# A nanobody on the DUF1330 domain: reading the interface

## The site and the starting pose

The target is a bacterial DUF1330 domain-containing protein, which may be one domain of a longer chain. The binder is a nanobody of 125 residues. Both chains are numbered sequentially from the first residue shown, so the binder's numbers are not those of a standard antibody scheme.

Target sequence: MGAYVIVDIEVHNREKYPEYLAQITPTVYACGGRYWVRGAQAEVVSGQWQPKRLVVMEFPSVEVARHWATCAEYAPIHALRNAYASANMIIVEGSVDFSG

Starting nanobody: QVQLVETGGGLVQTGGSLRLSCKASGRYLGGLSMGWFRQAPGKERDFVAKISGDRGGTTYADSVKGRFTISRDNASNMVYLLMNNLKPEDTAVYYCAASLFGGSRLRGADDFDYWGQGTQVTVSS

Structure prediction before any mutation:
């Protein structure tokens, strides 16, 4: 069952942030993930949330998404993000098709 | 850090074609949107074309739609602008640019974070 990682990022160090992008992107693909939204401008229709840089990734399962987000191997790369940006990251389980 | 270098500019006759290239040094471009802007003497930088980092979606200024094509090759860290049916009005310095942001409405120079030095394109009558 697929899962989504949704991240809202405020980039503080634009000069160095691409260093993080270069390192994190292969880890997403190595875990079977893919990007659906990567920095497209969000149109606010209602409410108070004002997203900065929105990213939506899909992983094969919640377990894989959690592993990607928390494993020791990728922790130094996530720390680069925290050094150059402030981020709110959540994992959300995908809906299933009830056709069958 | 991202460093962008443009090549392929030059002098060309009206109706001719050029292909501009932009080489990004050092880093994977897949997470960045890439674009081209141009600046004629005495004018502000104008949006020309943009290509999404993730899914390859393209956006063009109305004045170049149908004549110019933007493309990218992430394996070689290259972005291209194929310019066909050139007109004197296309004469400008062309800049390669990159953005942490995407989407078709992201067209302003202020929306782009990284810039090249520019390459001159001159279209003669």
């Amino acid at each position: 069952m697929g899962a989504y990682v949704i991240v809202d990022i405020e980039v503080h160090n634009r000069e160095k942030y691409p260093e993080y992008l270069a390192q994190i992107t292969p880890t997403v693909y190595a875990c079977g993930g893919r990007y659906w939204v990567r920095g497209a401008q969000a149109e606010v229709v209602s409410g108070q949330w004002q997203p900065k840089r929105l990213v939506v990734m899909e992983f094969p399962s919640v377990e894989v998404a959690r592993h990607w987000a928390t494993c020791a191997e990728y922790a130094p790369i996530h720390a680069l993000r925290n050094a150059y940006a402030s981020a709110n990251m959540i994992i959300v389980e995908g809906s299933v098709d009830f056709s069958g | 850090q991202v460093q962008l270098v443009e090549t392929g500019g030059g002098l060309v006759q009206t109706g001719g074609s050029l292909r501009l290239s932009c080489k990004a040094s050092g880093r994977y471009l897949g997470g960045l949107s890439m674009g081209w802007f141009r600046q004629a003497p005495g004018k502000e930088r104008d949006f020309v074309a943009k290509i999404s980092g993730d899914r390859g979606g393209t956006t063009y200024a109305d004045s170049v739609k149908g004549r110019f094509t933007i493309s990218r090759d992430n394996a070689s860290n290259m972005v291209y602008l194929l310019m066909n049916n050139l007109k004197p009005e296309d004469t400008a310095v062309y800049y390669c640019a990159a953005s942490l942001f995407g989407g078709s409405r992201l067209r302003g120079a202020d929306d782009f974070d990284y810039w090249g030095q520019g390459t001159q394109v001159t279209v003669s009558s």

Structures and outcomes alike are computed from modelled complexes of the two proteins; nothing here is measured.

In the starting pose, the nanobody's CDR1 and CDR3 cover a target helix running from Y17 to T25 and a neighbouring strand around R38 to A40. Binder Y28, in CDR1, packs on the target's A22 and T25, while framework V2 sits on P18. In CDR2, D54 forms a salt bridge with R38.

CDR3 does most of the work. L100 packs on V11, R14 and Y17, and its backbone hydrogen-bonds to R53, which F101 also covers. The backbone of G102 pairs with the backbones of G39 and Q41. Further along, R105 forms a salt bridge with E43, D113 both packs on and forms a salt bridge with R14, and Y114 packs on P18 and hydrogen-bonds to R14's backbone.

Each candidate below is built on the baseline, meaning the best design so far.

## CDR2 beside R38

The first candidate carries G53->W. Predicted binding is essentially unchanged, so the baseline stays as it is. Glycine 53 has no consistent contact with the target; the tryptophan packs on the target's R38. The new contact brings no predicted gain, perhaps because R38 is already engaged by binder D54.

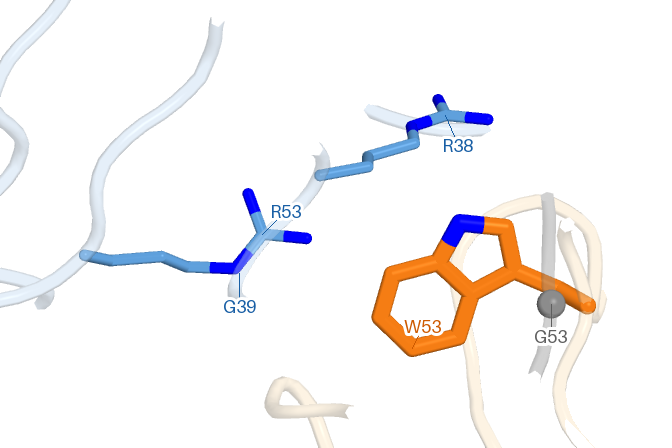
Close-up of G53->W near target residues R38, G39 and R53, with the old side chain gray, the new one orange and the target's residues blue. Throughout, dashed lines are the polar contacts of just the one model drawn; the text counts only contacts that most of the models share.

## The helix face and the R14 corner

Next comes Y28->H/G103->F, one mutation in CDR1 and one in CDR3. Predicted binding is weaker, and the baseline is kept. Y28 packs on the target's A22 and T25, whereas G103 only grazes A40. The model does not place this variant reliably, so its new contacts cannot be read. Histidine is smaller and more polar than tyrosine, which may suit the helix less well, but the two mutations are not separated.

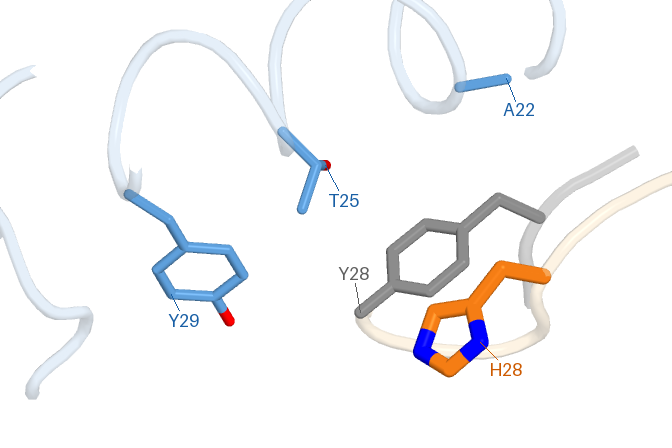
Close-up of Y28->H, with target residues A22, T25 and Y29 drawn.

D113->W changes a CDR3 residue facing the target's R14. The modelled interface improves, and W113 enters the baseline. The aspartate's salt bridge with R14 is gone; the tryptophan packs on both V11 and R14. The whole pose shifts as well: Y28 now also reaches P18 and L21 and hydrogen-bonds to R38, while D54 loses its salt bridge with R38 and L100 leaves V11. A plausible reason is that a large aromatic side chain covers more of this corner than a short acid, though the shift in pose may contribute.

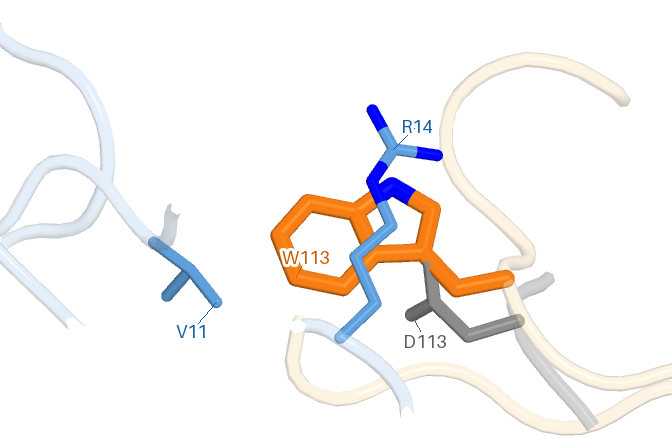
Close-up of D113->W, with target residues V11 and R14 drawn.

The same position is then changed by W113->N. Predicted affinity is far lower, and W113 stays. The packing on V11 and R14 is what the baseline has to lose here, and no dependable pose shows what asparagine does instead. Its small polar side chain probably cannot replace the aromatic surface.

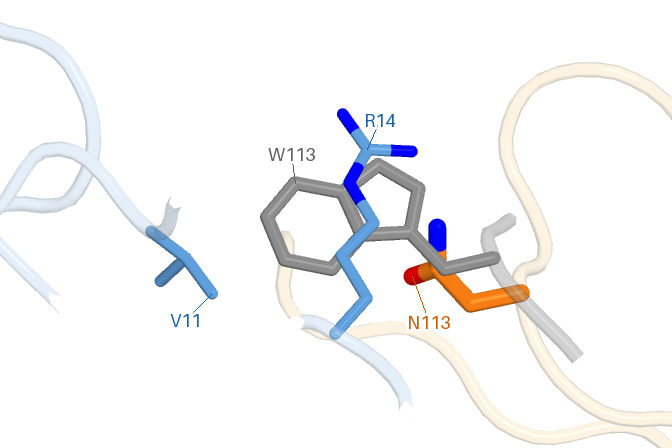
Close-up of W113->N, with target residues V11 and R14 drawn.

## The polar edge at Q41 and E43

D111->Y alters a CDR3 residue that lies near the target's Q41. The predicted result is weaker binding, so D111 remains. In the baseline this aspartate hydrogen-bonds to Q41. The tyrosine variant has no trustworthy pose, but its bulkier, uncharged side chain may fit this polar spot poorly.

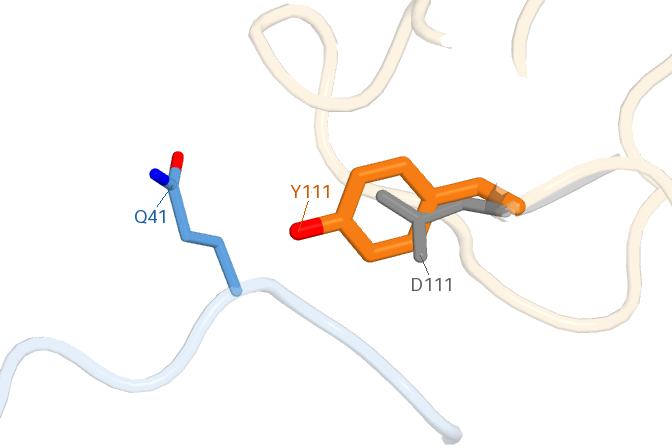
Close-up of D111->Y, with target residue Q41 drawn.

With R105->W, the mutation falls on the CDR3 arginine opposite the target's E43. The modelled interface deteriorates, and the arginine is retained. R105 forms a salt bridge with E43, and tryptophan has no charge with which to replace it. That loss is the likeliest reason, although the variant's own placement is uncertain.

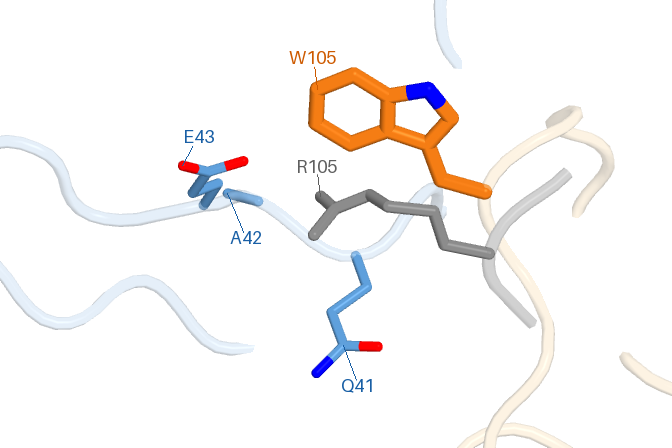
Close-up of R105->W, with target residues Q41, A42 and E43 drawn.

## The helix face and R53

Y28->D returns to CDR1. Predicted binding is far weaker, and Y28 stays in the baseline. The tyrosine packs on the target's P18, L21, A22 and R38, and also hydrogen-bonds to R38. Aspartate could in principle attract R38, but it is small and charged, so it probably gives up the broad contact with the helix. The model offers no settled pose to check this.

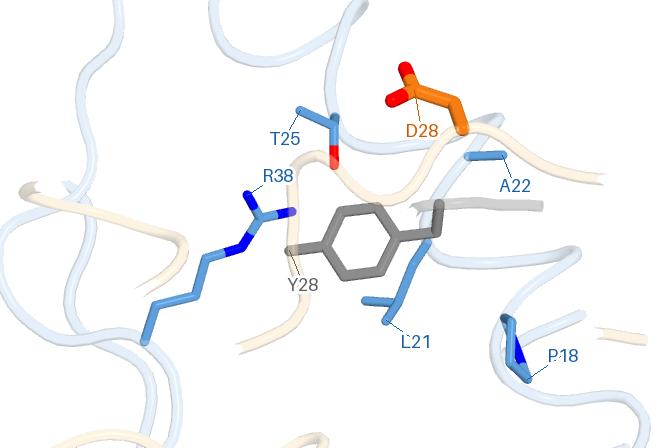
Close-up of Y28->D, with target residues P18, L21, A22, T25 and R38 drawn.

Another double candidate is R27->Y/F101->K, in CDR1 and CDR3. It is predicted to bind less well, and neither mutation is carried forward. R27 packs on P18, E19 and A22; Y27 keeps the first two. F101 packs on G39 and R53, while K101 has only marginal contact there. Elsewhere, Y28 loses P18, L21 and its hydrogen bond to R38, although R55 gains W36 and L100 regains V11. Placing a lysine near the target's arginines may be unfavorable, but the pair cannot be split into separate effects.

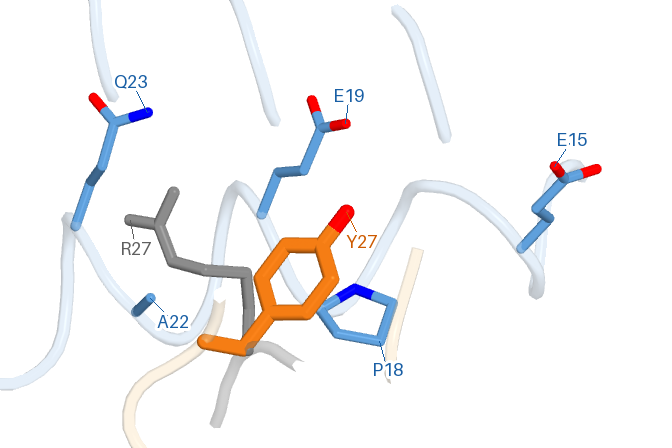
Close-up of R27->Y, with target residues E15, P18, E19, A22 and Q23 drawn.

## The E43 and Q41 edge, with the R14 corner

R105->S gives the arginine position a small side chain. Predicted affinity drops sharply, and R105 is kept. The baseline's salt bridge with the target's E43 is again what is at stake. Serine is polar but uncharged, so it cannot supply that ion pair. The variant's pose is too uncertain to show any substitute contact.

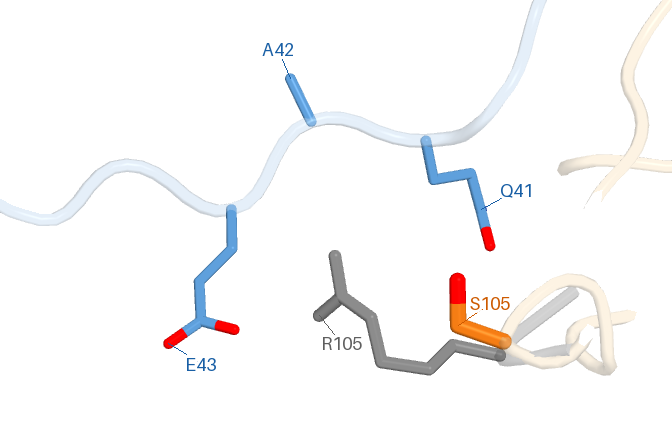
Close-up of R105->S, with the variant laid onto the earlier design's pose and target residues Q41, A42 and E43 drawn.

L106->N/W113->Q changes two CDR3 positions together. The modelled interface deteriorates severely, leaving the baseline untouched. L106 packs on the target's Q41 and makes a backbone hydrogen bond to it; W113 packs on V11 and R14. Losing the aromatic surface at 113 could account for much of the drop, but no reliable pose exists and the contribution of N106 remains unknown.

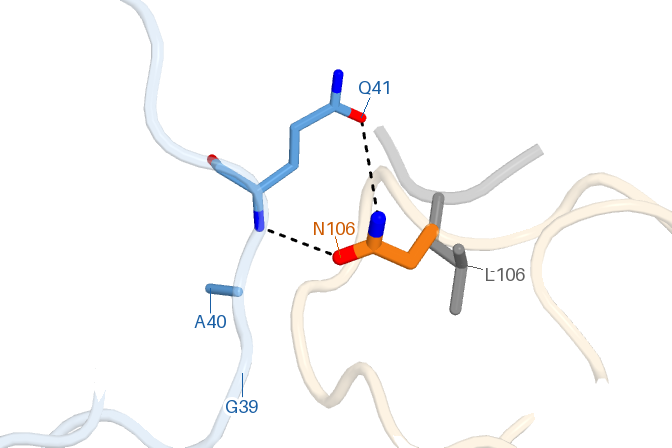
Close-up of L106->N, with target residues G39, A40 and Q41 drawn.

## CDR1 over the helix

G31->V adds a side chain to a CDR1 position with no consistent target contact. Predicted binding is stronger, and V31 joins W113 in the baseline. Valine packs on the target's L21 and T25. In exchange, Y28 gives up its contacts with R38, including the hydrogen bond, and L100 moves off L21. The added nonpolar contact with the helix plausibly outweighs those losses.

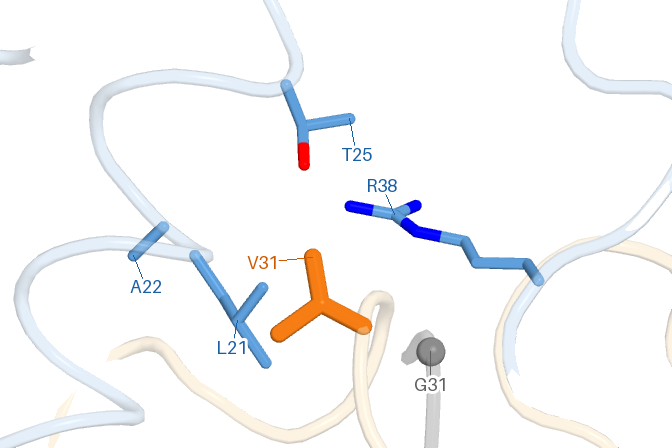
Close-up of G31->V, with target residues L21, A22, T25 and R38 drawn.

## The G39 strand and the R14 corner

G102->W puts a large aromatic where CDR3 runs along the target strand. On its own, it is predicted to weaken binding, and G102 stays. The glycine's backbone pairs with the backbone of G39. With tryptophan, that pairing moves to R38, on which the new side chain also packs, and D54 gains a hydrogen bond to Y29. The bulk may disturb the strand pairing enough to offset the new contacts.

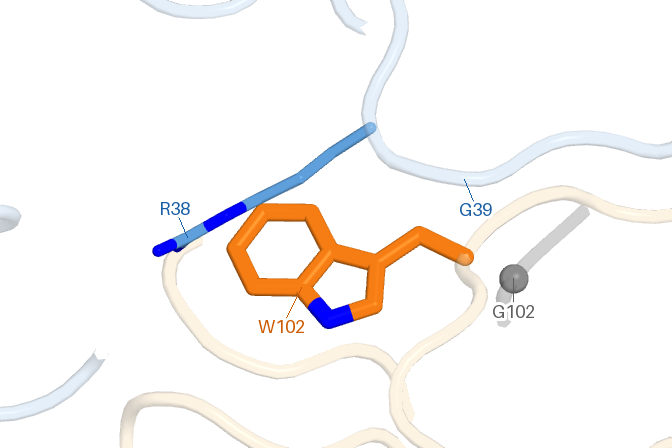
Close-up of G102->W, with target residues R38 and G39 drawn.

W113->D restores the starting residue at 113, now alongside V31. Predicted affinity is lower, so the tryptophan is retained. The salt bridge with the target's R14 returns, but the packing on V11 and R14 goes, and L100 no longer packs on R53. Here too, one ion pair seems a poor exchange for aromatic coverage.

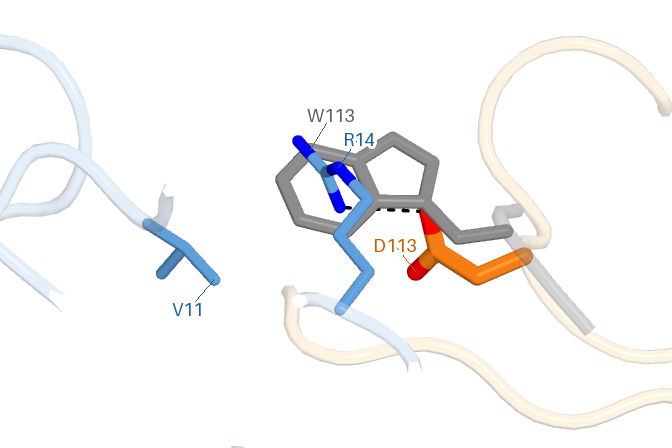
Close-up of W113->D, with target residues V11 and R14 drawn.

G102->F tests another aromatic on the strand. The modelled interface is worse than the baseline's, and the glycine remains. As with tryptophan, the backbone pairing shifts from G39 to R38 and the ring packs on R38. L100 gains L21, but R105 loses its salt bridge with E43. That lost ion pair may add to the cost of the shifted strand pairing.

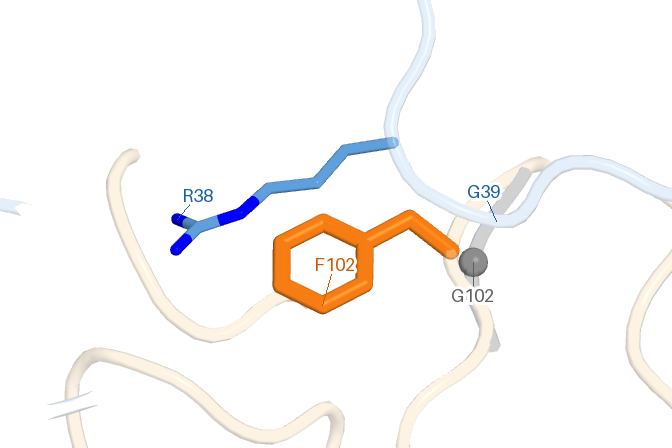
Close-up of G102->F, with target residues R38 and G39 drawn.

G102->W/L106->D combines the tryptophan with an acid further along CDR3. Predicted binding is stronger, and both mutations enter the baseline. This time W102 packs on R38 while its backbone stays paired with G39. L106 has no consistent contact in the current baseline; D106 packs on Q41, and F101 gains A40 and Q41. Keeping the G39 pairing may be what lets the tryptophan help, but L106->D is never tried alone, so its share is unknown.

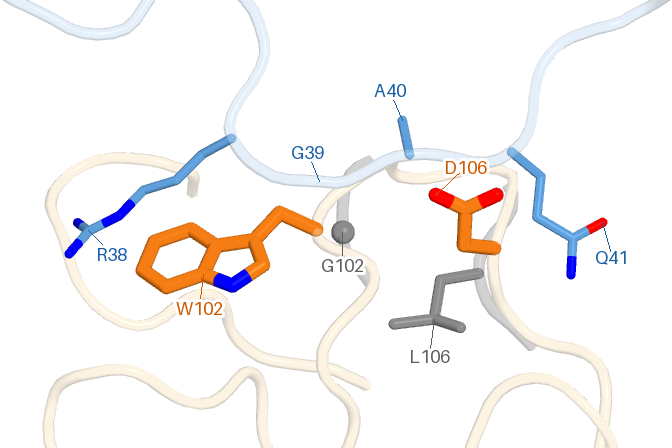
Close-up of G102->W/L106->D, with target residues R38, G39, A40 and Q41 drawn.

## CDR2 in the new setting

G53->W appears again, now on the changed baseline. Predicted affinity falls steeply, and G53 stays. Neither residue makes a consistent target contact. Elsewhere, V2 and Y114 lose P18 and L100 loses R53, while V31 gains P18 and D106 gains A40 and a hydrogen bond to Q41's backbone. The lost packing may matter, but these contacts do not fully explain so large a drop.

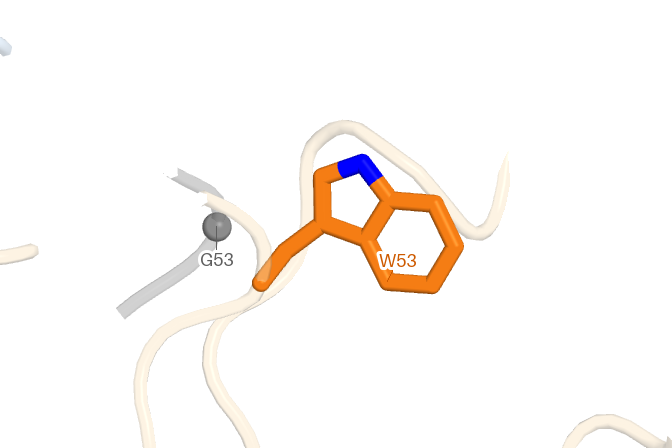
Close-up of G53->W, where no target residue is close enough to be drawn.

## The complete complex

The best design carries G31->V, G102->W, L106->D and D113->W. It is predicted to bind far more strongly than the starting nanobody, with moderate confidence in the modelled interface. The salt bridge between D54 and the target's R38 is present again in this complex.

Final nanobody: QVQLVETGGGLVQTGGSLRLSCKASGRYLGVLSMGWFRQAPGKERDFVAKISGDRGGTTYADSVKGRFTISRDNASNMVYLLMNNLKPEDTAVYYCAASLFWGSRDRGADDFWYWGQGTQVTVSS

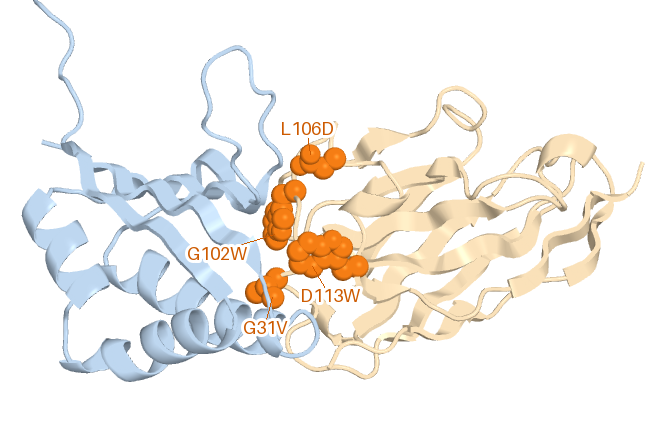
The whole final complex, with the target pale blue, the binder pale orange and the side chains that differ from the start shown as orange spheres.

## What this site asks of a binder

The predictions favor a broad nonpolar and aromatic surface, framed by a few well-placed charges. At 113, tryptophan over V11 and R14 is preferred to aspartate or asparagine, even though aspartate can pair with R14. In CDR1, Y28 should stay: aspartate is strongly disfavored, and histidine fares poorly in a pair. Valine at 31 adds useful contact with the helix.

The polar edge calls for specific partners. R105 needs its positive charge opposite E43, since both tryptophan and serine weaken predicted binding. D111 is preferred to tyrosine beside Q41.

Position 102 depends on context. Tryptophan or phenylalanine alone is unfavorable, while tryptophan with D106 is favorable, so the pair is best kept together and the backbone pairing with G39 preserved. Position 53 is best left as glycine: tryptophan there brings nothing at first and is costly later.

Some doubts remain. The effects of changing R27, F101 and G103 are known only from pairs, as are those of L106. V2, D54, L100 and Y114 make contacts worth preserving, but no mutation tests them directly.